User: The target is Suppressor of kinetochore protein mutant from Castilleja foliolosa, possibly just one domain of it.

Target sequence: MAAAKLRIRVEEEVFLISGPAAKLSGTIRTMLEDCDGYLITLPNIGRRTFPMIISYLEKHADVNLTDQERWNFDREFASSETDLDILRKLMIDAYYLKIETLQRVLAPKMADLLKIYSKSWIYEELRQEFEFETPGWKEELVETVLEIDWAAEDAVVRRMHEQEELEQQAKKINIQ

Starting minibinder, 68 residues: MTIEEIEEQIEKLQNTKDMLTFYKNIVIMNSAPDDEDALTVISGKQKVIDILQARIDELEEEKEELEQ

A model of the two together, with the target as the first chain:
Amino acid sequence: MAAAKLRIRVEEEVFLISGPAAKLSGTIRTMLEDCDGYLITLPNIGRRTFPMIISYLEKHADVNLTDQERWNFDREFASSETDLDILRKLMIDAYYLKIETLQRVLAPKMADLLKIYSKSWIYEELRQEFEFETPGWKEELVETVLEIDWAAEDAVVRRMHEQEELEQQAKKINIQ
Amino acid sequence: MTIEEIEEQIEKLQNTKDMLTFYKNIVIMNSAPDDEDALTVISGKQKVIDILQARIDELEEEKEELEQ
Repeated sequence: MAAAKLRIRVEEEVFLISGPAAKLSGTIRTMLEDCDGYLITLPNIGRRTFPMIISYLEKHADVNLTDQERWNFDREFASSETDLDILRKLMIDAYYLKIETLQRVLAPKMADLLKIYSKSWIYEELRQEFEFETPGWKEELVETVLEIDWAAEDAVVRRMHEQEELEQQAKKINIQ
Repeated sequence: MTIEEIEEQIEKLQNTKDMLTFYKNIVIMNSAPDDEDALTVISGKQKVIDILQARIDELEEEKEELEQ
């Protein structure tokens, strides 16, 4: 029997997703219970990020997928994407769609990039105003930066990676 | 500064503030509530966020004065 695909509108585009994959989204699952319509519209979801989310959901819905293949996929998911605005939107979309496993996969990846972004921005901003006098708001920024505990920040991000890895290994050992 | 230059500055600062806020929220959501390292990181980022917001507010006032 051929599996019917659901039609989902995001912005001006219509995407197809299998029923099993769609049900991994808590939001789409709820909309299926409340709506007899043939076309589901998802407001506030990104047209550029939604294909990535479909790819994630279809992979995780594959009944033939081994635990090793799932872990390899999750570790590489979105790894080629370096645009922080796209990655941020992806995580926001995962939150709105209630895809908790995707949120957990993305969090340590985002934390790595955001730690680097935060540190790079602060140092670059501080360098730009050394000609005459530092504006008052930048003096306050300097004082704040001198108090930042970068070692604590490194530890927090490292623990996010360690926690996600332990959760993946616990799934493997327990075999469900 | 021209109004256009002010608007460009506000946009840059707003983008940075939004990204730091997102980072702060990731730390909040993924750390134990009594994690002292996480509390230190959250506090530090919030101080930077507050400085950026205050600067944005100053630029918004300057823009409004020029539009009169």

What is the site like?

Expert: It is almost entirely helical, mixing hydrophobic target residues such as M91, L114 and W121 with charged ones such as E153 and R159. The binder lays two helices and their connecting loop across it. All structures and binding effects here are computed estimates, with no experimental test behind them.

User: What happens with D35E and K45H in the binder?

Expert: Loop residue D35 forms a salt bridge with target R159, while K45, in helix 2, pairs with target E153 and hydrogen-bonds to S118. The mutant ranks far worse than the start. E35 keeps its bridge, but H45 makes only a hydrogen bond to E153, and the binder shifts. A shorter, mostly neutral histidine may replace lysine poorly, though neither substitution is isolated.

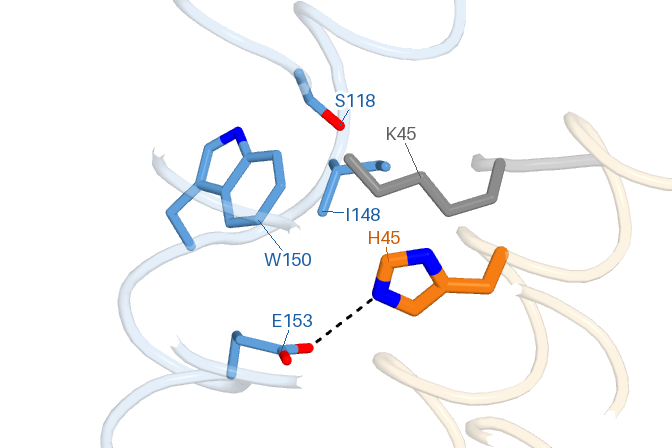
Binder K45H near target S118, W150 and E153, with the old side chain gray, the new one orange and target residues blue. Dashes in these pictures mark polar contacts in a single prediction; the discussion ignores those that don't recur across predictions.

User: And Y23R with A38G?

Expert: Y23, in helix 1, lies against target L114, K115 and S118 and hydrogen-bonds to E153; A38, in helix 2, grazes target V156. This pair ranks far worse than the start. The binder cannot be placed reliably, so its new contacts are unknown. Losing the ring may cost packing, and glycine may loosen the helix.

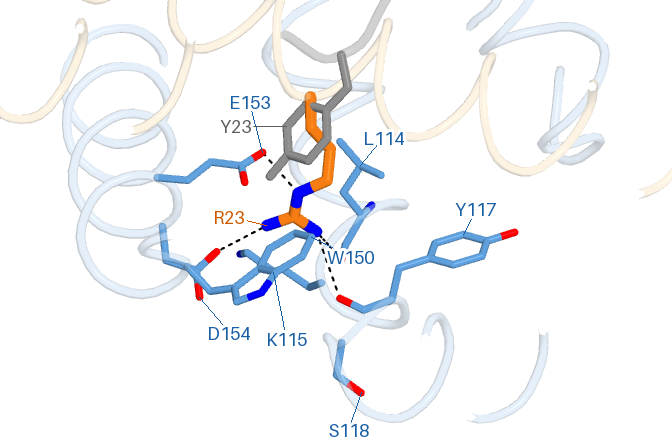
Binder Y23R with target L114, K115, S118 and E153.

User: What about Y23I with V27W?

Expert: Y23 has the contacts just described, and V27, a turn further along, touches target V156 and M160. Against the start, the mutant ranks far worse. No dependable arrangement of the complex emerges. Tryptophan may be too bulky here, but either substitution could be responsible.

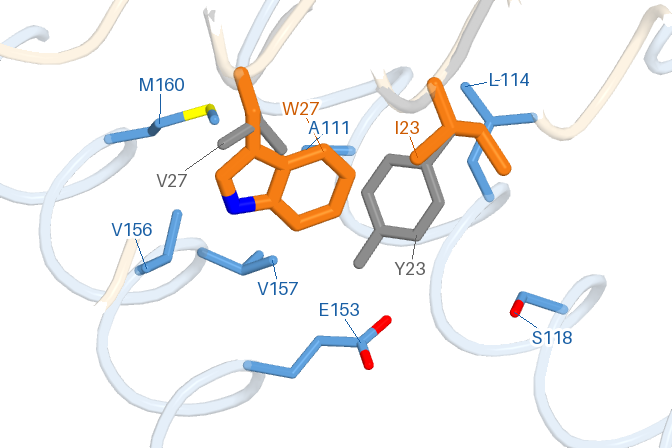
Binder Y23I and V27W overlaid on the earlier pose, with target L114, E153, V156 and M160.

User: How does L20V fare?

Expert: L20, in helix 1, rests on target S118. Valine ranks far worse than the starting leucine. It makes no consistent target contact, and binder T16 loses its hydrogen bond to target W121. The position probably needs more reach, and valine is also less suited to a helix.

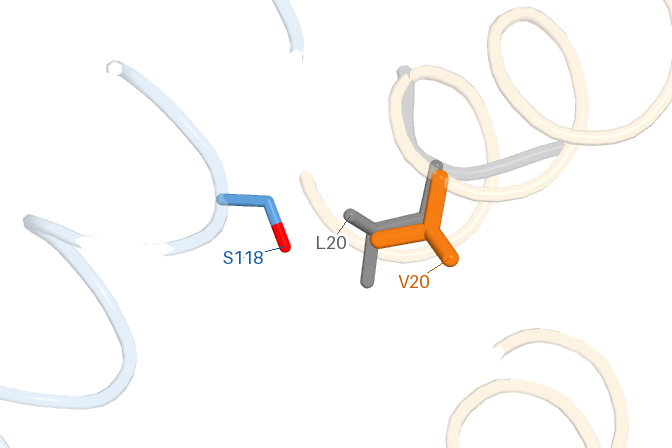
Binder L20V with target S118.

User: What do S31N and T40S do?

Expert: S31, in the loop, brushes target V156, and T40, in helix 2, brushes target D149. The mutant ranks about level with the start, which remains the best design so far. N31 adds faint contacts with target R159 and M160, and S40 with A152. These mild polar swaps are probably too peripheral to matter much.

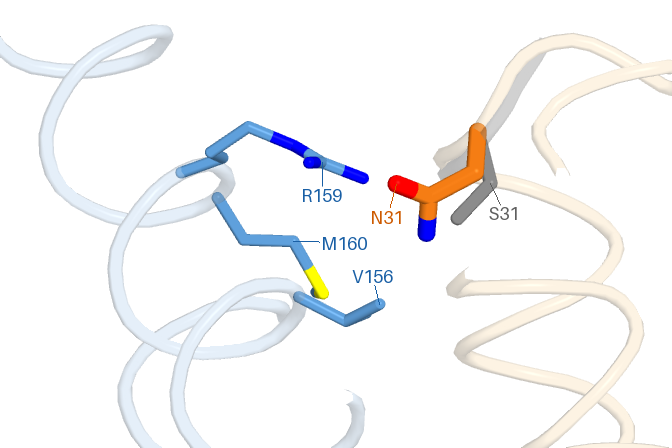
Binder S31N with target V156, R159 and M160.

User: And Y23L with V41I?

Expert: Y23 spans target L114, K115, S118 and E153, while V41, in helix 2, meets target A152 and E153. The ranking hardly changes, so neither is kept. L23 touches target L114 and Y117, giving up the E153 hydrogen bond, and I41 adds target V156. The binder shifts, bringing helix 1 against target E129, F130 and E133. These gains may offset the losses, so tyrosine is not indispensable in every setting.

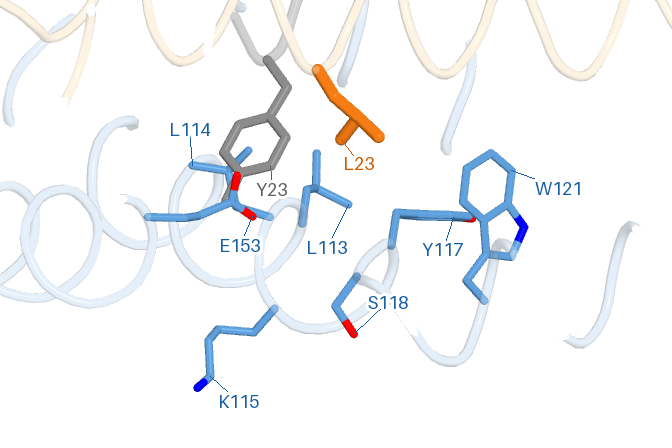
Binder Y23L with target L114, Y117, S118 and E153.

User: What about R55L?

Expert: R55, in helix 2, leans on target W137. The mutant ranks worse than the start. L55 keeps W137 and adds target F132, while binder V48 loses target L141. The contacts do not clearly explain the drop; a long, charged side chain may suit this spot better.

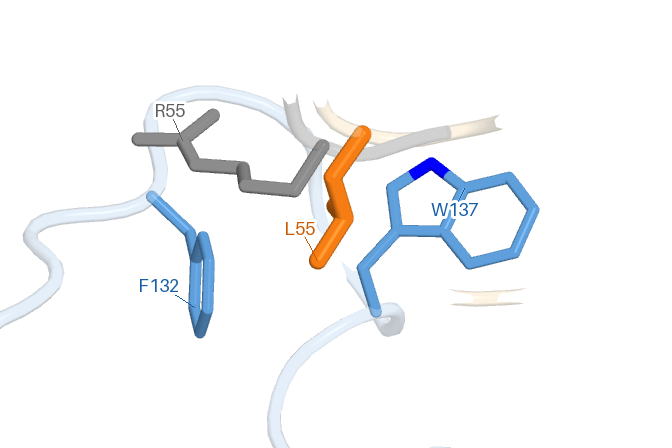
Binder R55L with target F132 and W137.

User: How do D35L and I51L fare?

Expert: D35 pairs with target R159, and I51, in helix 2, sits against target E140. Together the substitutions rank far worse than the start. The binder's placement becomes uncertain. Leucine cannot form the loop's salt bridge, a plausible cost, although I51L may contribute too.

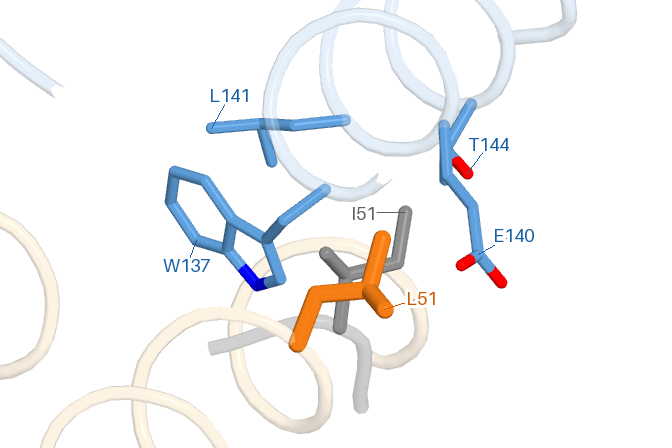
Binder I51L with target W137, E140, L141 and T144.

User: What does D37I do?

Expert: D37, early in helix 2, touches target A152 and forms a salt bridge with R159. Compared with the start, isoleucine ranks far worse. It retains A152 but loses the bridge, and several helix 1 contacts change. This suggests that a negative charge near target R159 matters more than added hydrophobic bulk.

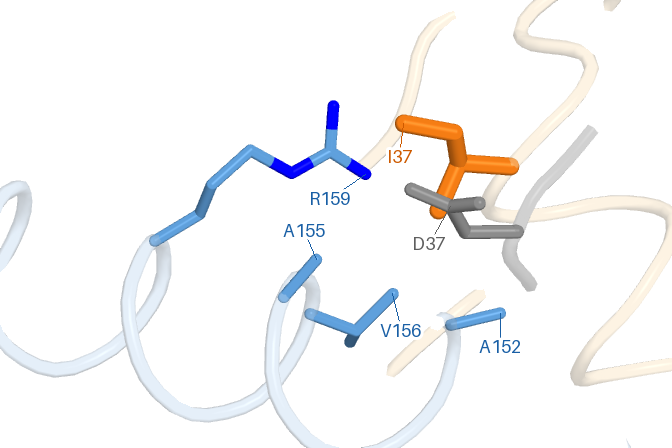
Binder D37I with target A152, V156 and R159.

User: And L13E?

Expert: L13, in helix 1, only skims target W137. This mutant ranks better and becomes the best design so far, so E13 carries forward. The glutamate has no stable target contact. Elsewhere, binder L20 gains target Y117, binder V48 trades target L141 for W121, and binder I51 gains target W137, while some other contacts lapse. A charged residue may suit this seemingly exposed position, but no direct contact explains the gain.

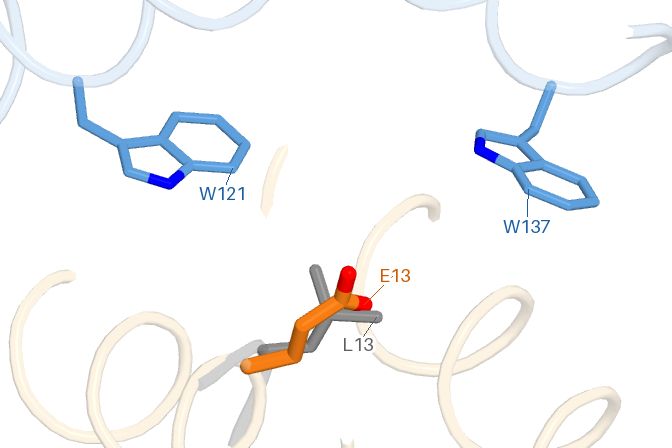
Binder L13E with target W121 and W137.

User: What about F22L?

Expert: F22, in helix 1, nestles among target R88, M91, M110 and L114. Leucine ranks about the same as the best design so far, and F22 stays. L22 holds R88 and L114 but loses both methionines, suggesting that a smaller hydrophobic side chain can suffice.

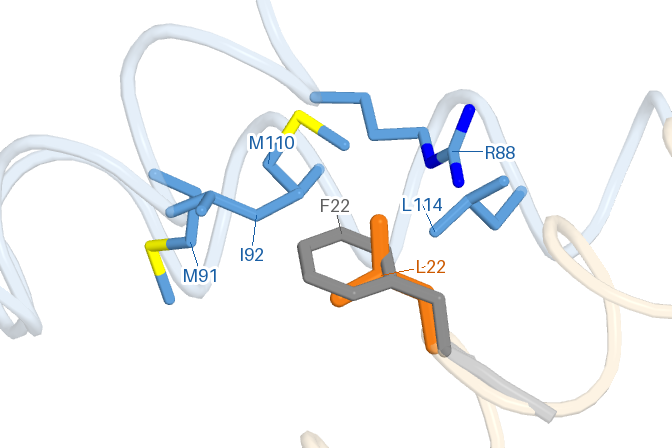
Binder F22L with target R88, M91, M110 and L114.

User: What happens with L20F and V27I?

Expert: L20 now touches target Y117 and S118, and V27 touches target V156 and M160. The pair ranks better, and both join E13 in the best design so far. F20 keeps leucine's partners and extends to target W121 and I122, while I27 has the same partners as valine. The ring's reach is a likely reason, consistent with L20V, but the credit cannot be divided between the substitutions.

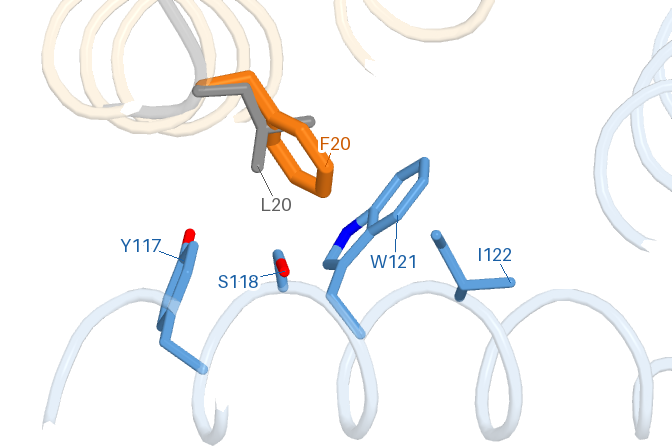
Binder L20F with target Y117, S118, W121 and I122.

User: How does K47A fare?

Expert: K47, in helix 2, lies on target T144 and forms a salt bridge with E147. The ranking is essentially unchanged from the best design so far, which keeps K47. Alanine still touches T144 but loses the bridge, so this charge pair apparently contributes little.

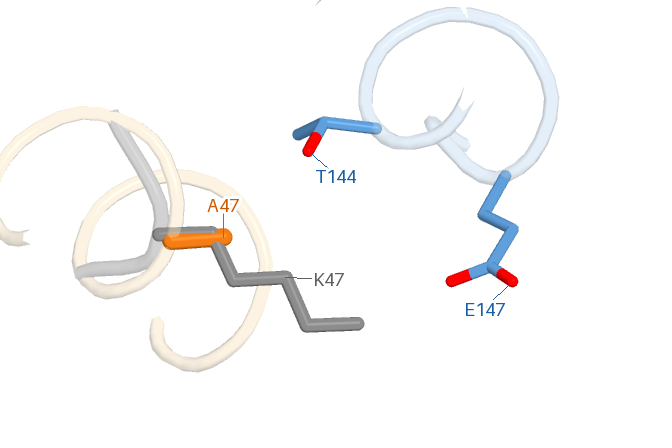
Binder K47A with target T144 and E147.

User: And F22Y?

Expert: F22 still contacts target R88, M91, M110 and L114. Tyrosine ranks worse than the best design so far. It keeps only M91 of those, moving to target I92, Y95 and Y96 and hydrogen-bonding to Y96. Binder F20 meanwhile loses target Y117, S118 and I122. Accommodating the hydroxyl may disturb packing along helix 1.

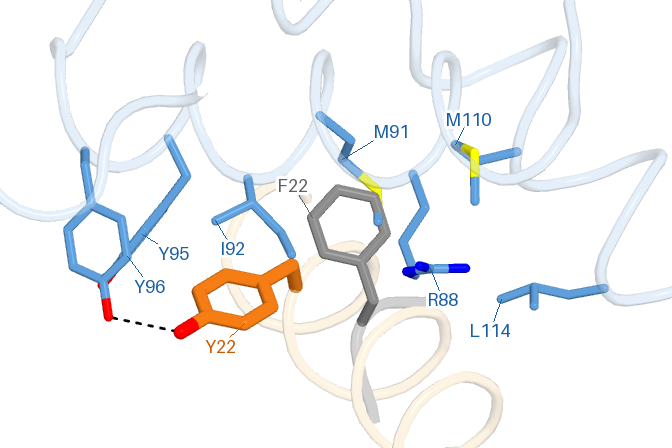
Binder F22Y with target M91, I92, Y95, Y96 and L114.

User: What does F22I do?

Expert: It replaces the same ring, set among target R88, M91, M110 and L114. The mutant ranks worse than the best design so far. I22 touches only target M91 and I92. Branching close to the backbone may keep it from R88 and L114, which phenylalanine and leucine reach and tyrosine also loses.

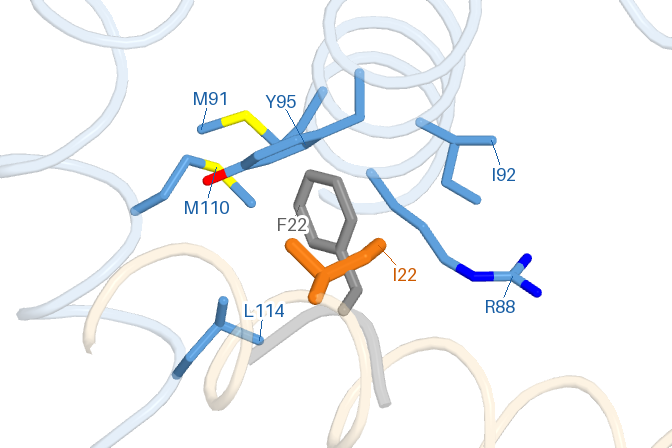
Binder F22I with target R88, M91, I92 and L114.

User: Which design is best overall?

Expert: The one carrying L13E, L20F and V27I, which ranks far better than the start and has a confidently predicted interface.

Its sequence: MTIEEIEEQIEKEQNTKDMFTFYKNIIIMNSAPDDEDALTVISGKQKVIDILQARIDELEEEKEELEQ

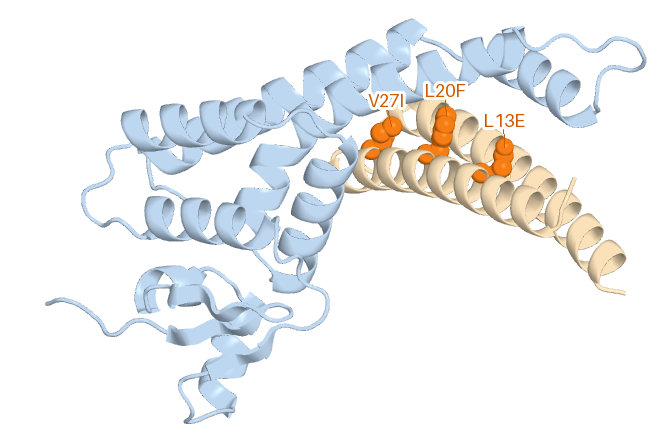
The whole final complex, with the target pale blue, the binder pale orange and the side chains changed by L13E, L20F and V27I as orange spheres.

User: What does this target want from a binder?

Expert: The predictions favor a hydrophobic face on helix 1. That means a large side chain at binder position 20 reaching target W121 and I122, phenylalanine or leucine at 22 against target R88 and L114, and isoleucine or valine at 27 against target V156 and M160. Binder M19, Y23 and I26 complete that face, while V48, I51 and L52 add packing from helix 2.

They also favor keeping binder D35 and D37 near target R159, binder K45 near target E153, and binder R55 beside target W137 and E125, with glutamate at binder position 13. Among the salt bridges, D37's has the clearest support, while K47's seems dispensable.

In the binder, they disfavor valine at 20, tyrosine or isoleucine at 22, isoleucine at 37 and leucine at 55. Replacing Y23 looks risky, although that evidence comes only from paired substitutions.